# Fitting an antibody to a VapC toxin

An antibody facing this site on a VapC family toxin, from a type II toxin-antitoxin system of Gracilinema caldarium, had a mixed surface to cover. Helices presented leucines and aromatic rings among polar side chains, while nearby strands and loops carried both positive and negative charges. Burying greasy groups is usually favorable, but polar groups stripped of water need new partners.

The target sequence: MIIVLDASAGIEIGLGRENSQRYRETLEKATKIITSDLYKAEVTNVLWKYVKEKLLNKDEALQRLQYCLNLIDEFIDIADNNYESLIESIR

The starting antibody Fv: VH: QVQLQQSGAELVKPGASVKLSCTPSGFTSRRVKIQWVKQRPEQGLEWIGRINISNGNTKYDPKFQGKATITADTSSNTAYLQLSSLTSEDTAVYYCASGDPLQIDGPGLDYWGQGTTVTVSS VL: DIEMTQSPSSLGVSVGEKVTMSCKSSQNLNYGGFDTAEVAWYQQKPGQSPKLLIYWALLRASGVPDRFTGTGSGTDFTLTISSVKAEDLAVYYCQQKQKDYLTFGAGTKLELK

All structures and binding effects here were computed, not measured. HC and LC mark the antibody's heavy and light chains, and residues without either label belong to the target. Numbering runs sequentially along each chain. Each candidate was built on the parent, the best design up to that point.

## LC G33->Y and LC F34->P

Computed binding for LC G33->Y with LC F34->P was about unchanged, so the parent stayed. The phenylalanine had covered a broad patch including T44, W48, L62 and L65, whereas proline only grazed W48. The tyrosine, however, lay against T44, N45 and W48 and hydrogen-bonded to N45, so one ring may have compensated for the other.

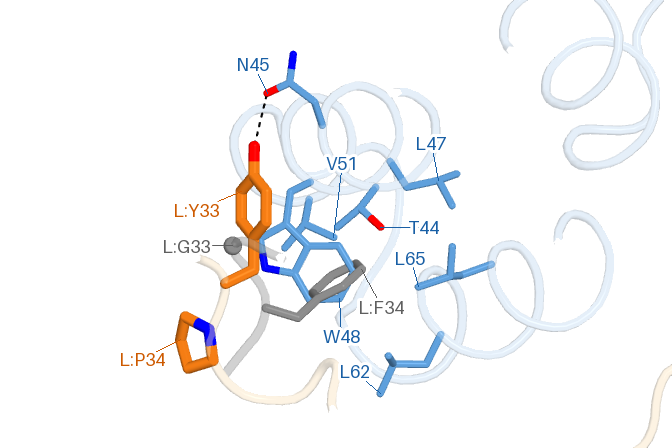
LC G33->Y and LC F34->P near T44, N45, W48 and L65, with old side chains gray, new ones orange and target residues blue. Each close-up shows one of several predicted models, with close polar atoms joined by dashes; the text goes by what most predictions agree on, which may be fewer bonds.

## HC R30->M, LC F34->E and LC L59->F

With HC R30->M, LC F34->E and LC L59->F, predicted engagement was preserved, and the parent was retained. Neither methionine nor glutamate held a lasting contact, the new phenylalanine only brushed D59, and LC Y31 left L65 and L69. The contacts did not explain why these losses cost so little.

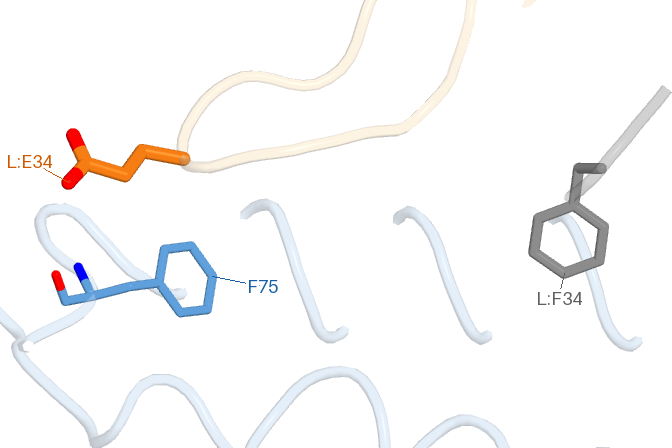
LC F34->E with target F75, the old binder laid onto the new pose.

## HC N57->E

HC N57->E enhanced predicted binding and was carried forward. Asparagine had scarcely reached K32, but the longer, negatively charged glutamate rested against it and formed a salt bridge. That pairing plausibly outweighed repulsion from nearby E74. HC S54 also gained a hydrogen bond to the T31 backbone, and HC L102 met E28.

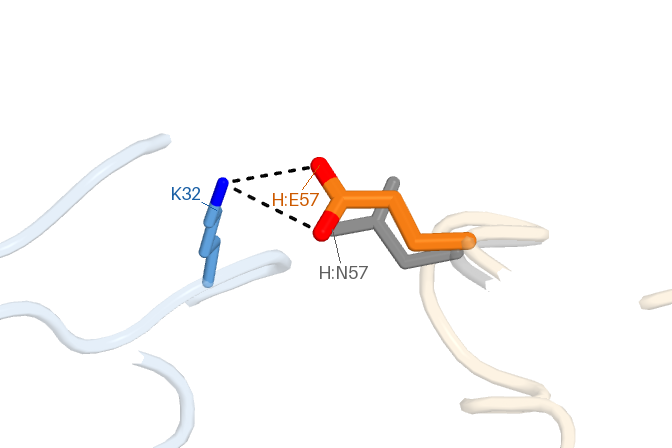
HC N57->E beside K32, the old binder laid onto the new pose.

## HC P107->Y and LC F34->D

Computed binding was weaker for HC P107->Y with LC F34->D, and both were dropped. Proline had rested on Q66, and phenylalanine on T44 and L65. The candidate could not be placed reliably on the target, so crowding by tyrosine or a charge beside leucine remained only possible explanations.

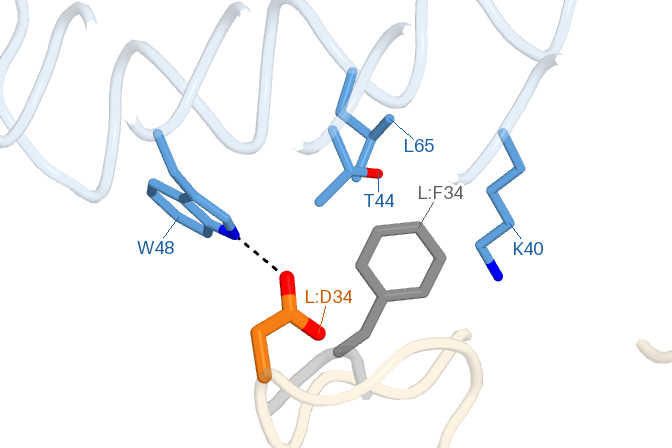
LC F34->D with K40, T44, W48 and L65.

## HC L109->F

With HC L109->F, engagement was predicted to hold level, leaving the parent in place. Neither side chain touched the target consistently. Contacts came and went elsewhere with no apparent net benefit.

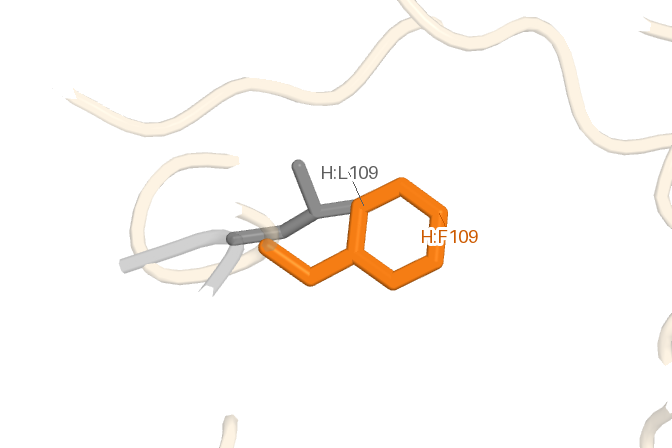
HC L109->F, with no target residue close enough to draw.

## LC W56->Y

LC W56->Y diminished predicted binding and was discarded. Both rings contacted L62, L65 and Q66, although the larger tryptophan probably covered this leucine-rich stretch more fully. Farther away, HC P101 lost N70 and HC R30 lost its backbone hydrogen bond to E28.

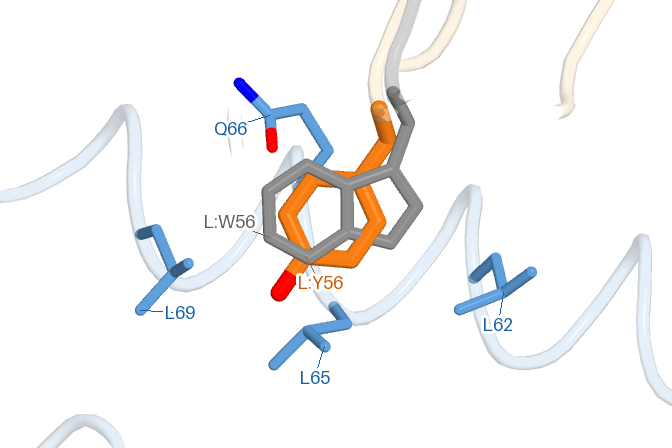
LC W56->Y beside L62, L65, Q66 and L69.

## HC R30->H and LC G32->L

Computed binding tightened for HC R30->H with LC G32->L, making this the parent. Histidine kept the backbone hydrogen bond to E28 and added packing against it. Leucine reached K40, whose long hydrocarbon stem can suit a nonpolar neighbor, where glycine had offered no lasting contact. Either edit could have supplied the gain.

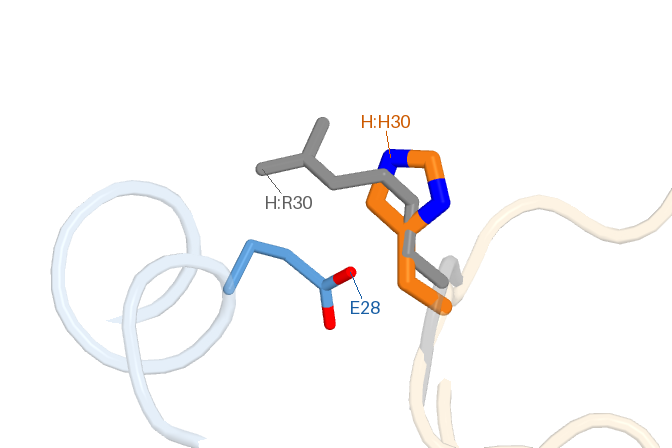
HC R30->H beside E28.

## HC D105->F and LC Y31->Q

With HC D105->F and LC Y31->Q, predicted engagement was severely impaired, and neither was kept. Phenylalanine made fuller contact with Q63 than aspartate had. But the tyrosine had spanned K40, T44, L65 and L69, and glutamine merely skimmed K40. Losing that ring seemed the likelier cause, though it was not tested alone.

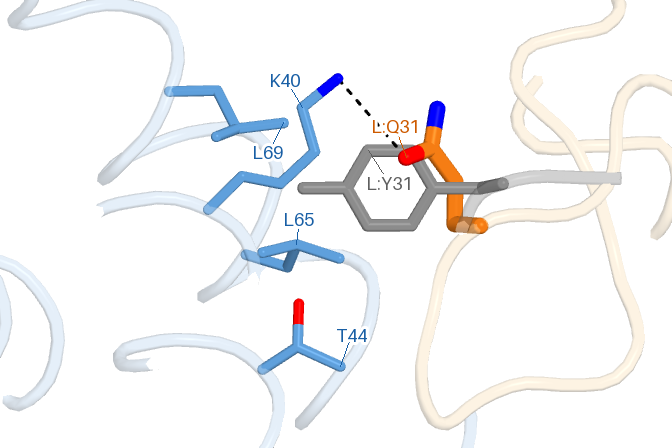
LC Y31->Q with K40, T44, L65 and L69.

## LC F34->M

LC F34->M improved predicted binding and joined the parent. By this stage the phenylalanine leaned on T44, while methionine settled against W48. A flexible, sulfur-bearing chain often fits well against an aromatic ring, which may explain the gain despite some lost LC packing elsewhere.

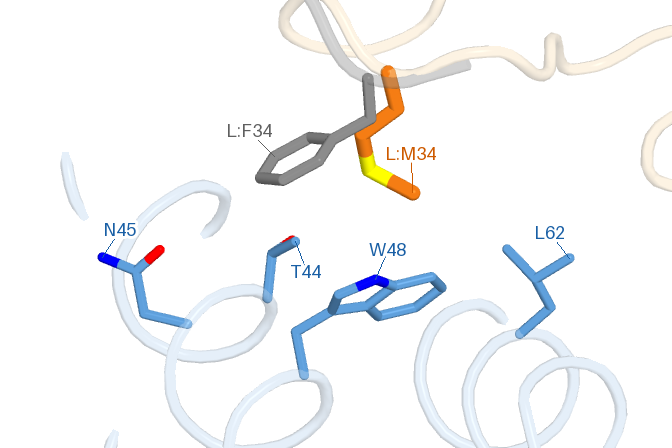
LC F34->M near T44, N45, W48 and L62.

## HC H30->K, HC I104->Y and HC D105->P

Computed binding was tighter for HC H30->K, HC I104->Y and HC D105->P, and all three were carried forward. Tyrosine retained isoleucine's packing against Q63, R64 and Y67 while adding hydrogen bonds to Q63 and R64. Lysine gave up histidine's contacts with E28 and A30, and proline lacked aspartate's faint touch on Q63. The tyrosine offered the most visible explanation, but proline might also have stiffened the loop.

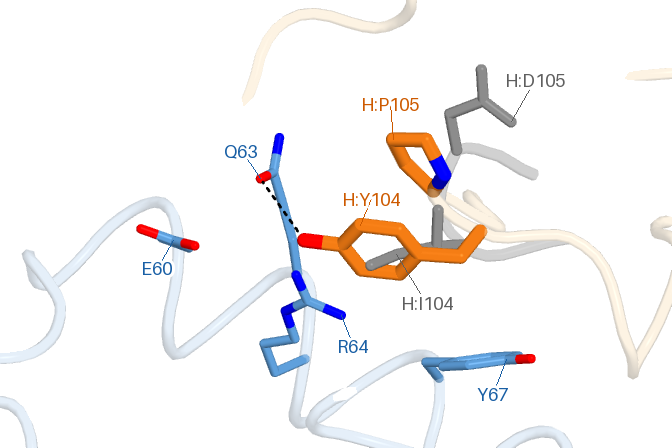
HC I104->Y and HC D105->P near E60, Q63, R64 and Y67.

## HC N55->S

With HC N55->S, modelled engagement was about the same, so the parent stood. Asparagine's hydrogen bond to the T31 backbone gave way to serine contact with K32, while HC E57 lost its packing there. It looked like a roughly even trade.

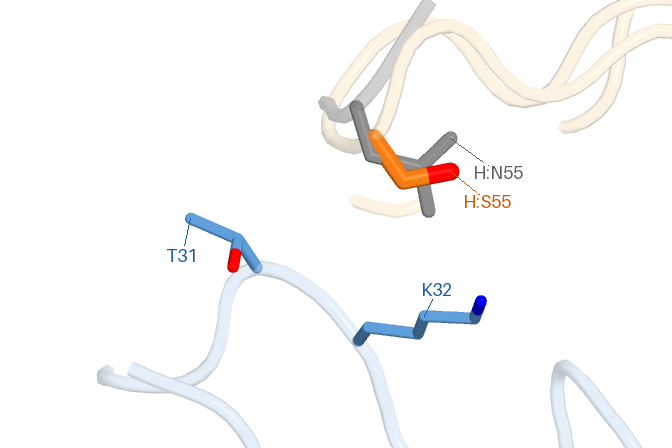
HC N55->S beside T31 and K32.

## HC D100->Y and LC Y55->N

HC D100->Y with LC Y55->N sharply diminished predicted binding and was rejected. The aspartate had made no consistent target contact, and the framework tyrosine had only grazed Q63, yet the candidate had no dependable binding arrangement. Direct contacts could not explain this. One or both residues may have supported the binding loops.

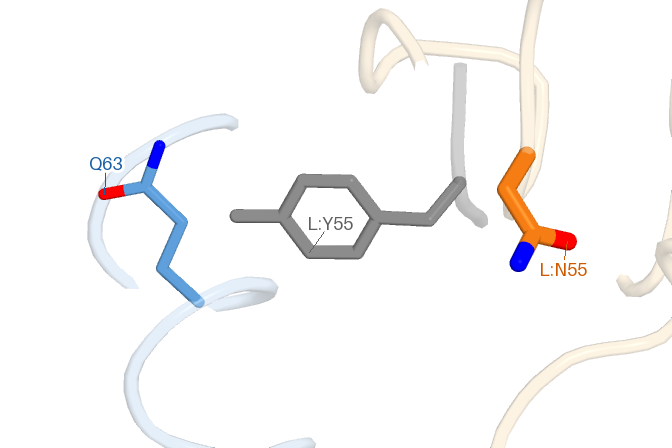
LC Y55->N with Q63.

## HC L102->G

Computed binding was far weaker for HC L102->G, so leucine stayed. It had lain against E28 and used its backbone to hydrogen-bond to Y67, and glycine did neither. Because glycine still has those backbone groups, the loss suggested a loosened or rearranged CDR-H3 loop.

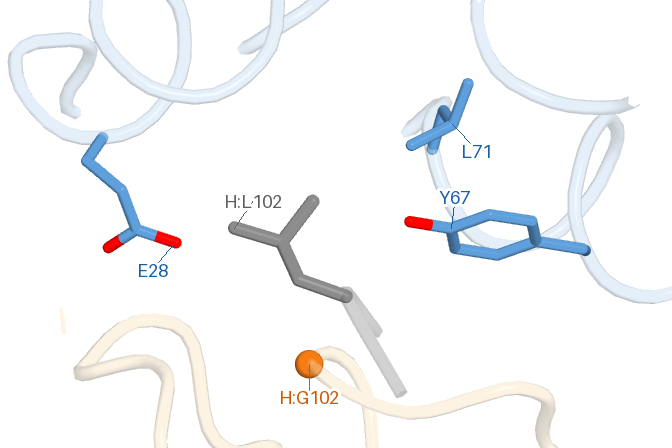
HC L102->G near E28, Y67 and L71.

## LC D35->W

With LC D35->W, predicted engagement was impaired, and the edit was dropped. Aspartate had hardly reached K58, whereas tryptophan contacted W48, K58 and L62. However, LC M34 lost W48 and LC Y31 lost its hydrogen bond to T44. The bulky ring apparently gained its contacts at its neighbors' expense.

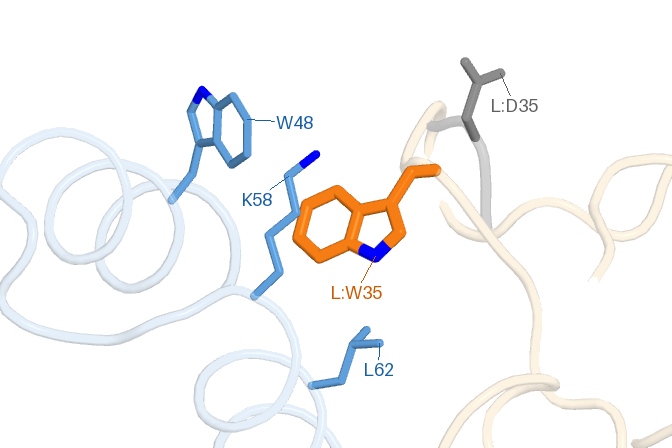
LC D35->W beside W48, K58 and L62.

## HC L102->S

HC L102->S preserved predicted binding without replacing the parent. Serine lost leucine's contacts apart from a light touch on Y67, but HC P105 gained packing against Q63 and a backbone hydrogen bond to N70. Leucine's bulk thus seemed dispensable, and glycine's penalty more likely reflected backbone freedom.

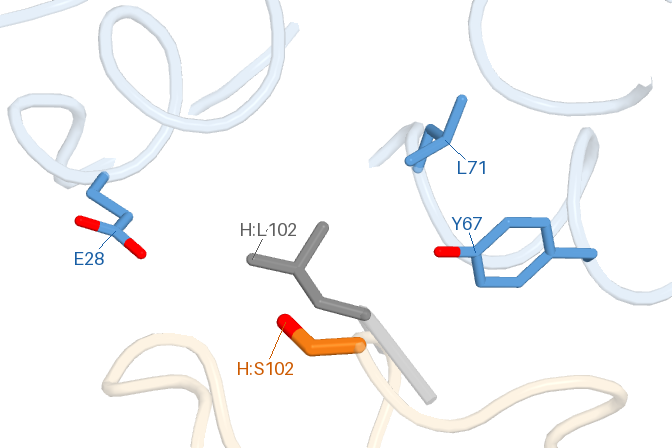
HC L102->S near E28, Y67 and L71.

## LC Y31->R and LC L59->M

Computed binding fell steeply for LC Y31->R with LC L59->M, and both were discarded. Tyrosine had covered K40, T44, L65 and L69 and hydrogen-bonded to T44, while leucine had met D59 and L62. No reliable placement emerged. A positive charge beside K40 and the leucines was a plausible culprit, though methionine could have contributed.

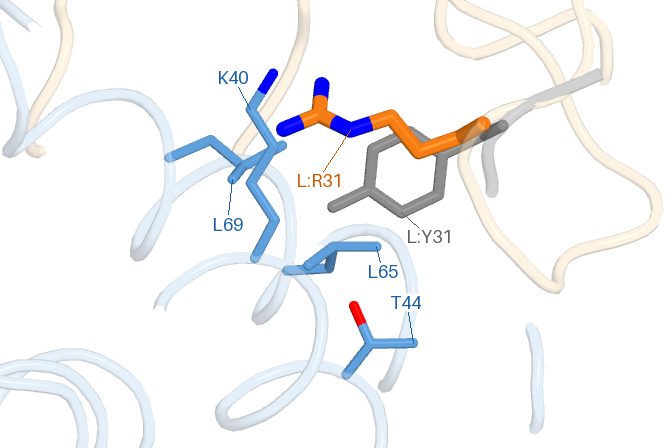
LC Y31->R with K40, T44, L65 and L69, the candidate laid onto the parent's pose.

## LC Y31->I and LC M34->L

With LC Y31->I and LC M34->L, predicted engagement was greatly impaired, and the parent remained. Isoleucine held none of tyrosine's contacts, and leucine only brushed T44 and L65 where methionine had nestled against T44 and W48. Hydrophobicity alone seemed insufficient without the reach and shape of the earlier pair.

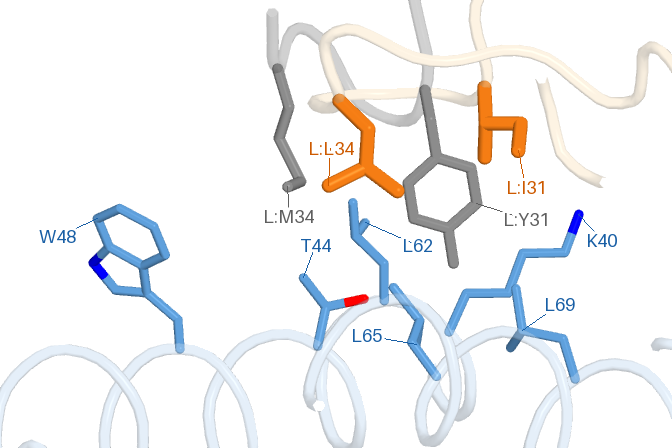
LC Y31->I and LC M34->L near K40, T44, W48, L65 and L69.

## The resulting design

The best design combined HC R30->K, HC N57->E, HC I104->Y, HC D105->P, LC G32->L and LC F34->M. Its predicted binding was far better than the start's, and its interface was modelled with confidence.

Its sequence: VH: QVQLQQSGAELVKPGASVKLSCTPSGFTSKRVKIQWVKQRPEQGLEWIGRINISNGETKYDPKFQGKATITADTSSNTAYLQLSSLTSEDTAVYYCASGDPLQYPGPGLDYWGQGTTVTVSS VL: DIEMTQSPSSLGVSVGEKVTMSCKSSQNLNYLGMDTAEVAWYQQKPGQSPKLLIYWALLRASGVPDRFTGTGSGTDFTLTISSVKAEDLAVYYCQQKQKDYLTFGAGTKLELK

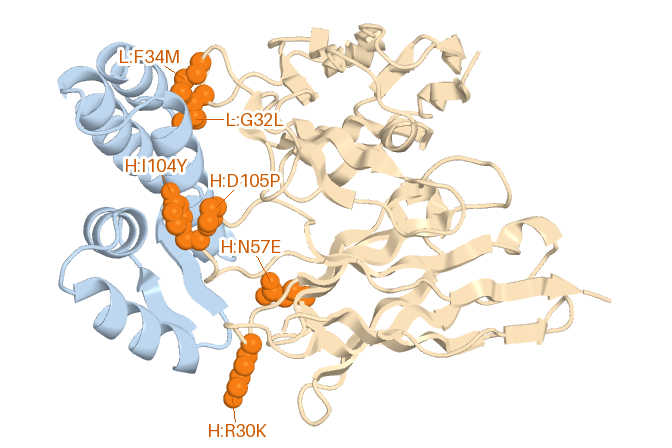
The whole complex, with the target pale blue, the binder pale orange and side chains that differ from the start as orange spheres.

## What this target wants

On the helical face, the predictions favored large aromatics: LC W56 over L62, L65, Q66 and L69, and LC Y31 across K40, T44, L65 and L69, each adding a hydrogen bond. Every candidate lacking LC Y31 fared far worse, although each carried a second edit. Flexible LC M34 was preferred to phenylalanine near T44 and W48.

On the polar side, the predictions favored complementary charges, with acidic HC E57 at K32 and basic HC R31 retained at D73. HC Y104, pairing a ring with hydrogen bonds at Q63 and R64, and nonpolar LC L32 at K40 both belonged to improved candidates, though neither was isolated.

The predictions argued against a smaller ring in place of LC W56, tryptophan at LC D35, glycine at HC L102, and the paired replacement of HC D100 and LC Y55. They favored side chains that matched the target's local chemistry while leaving the loops' useful contacts in place.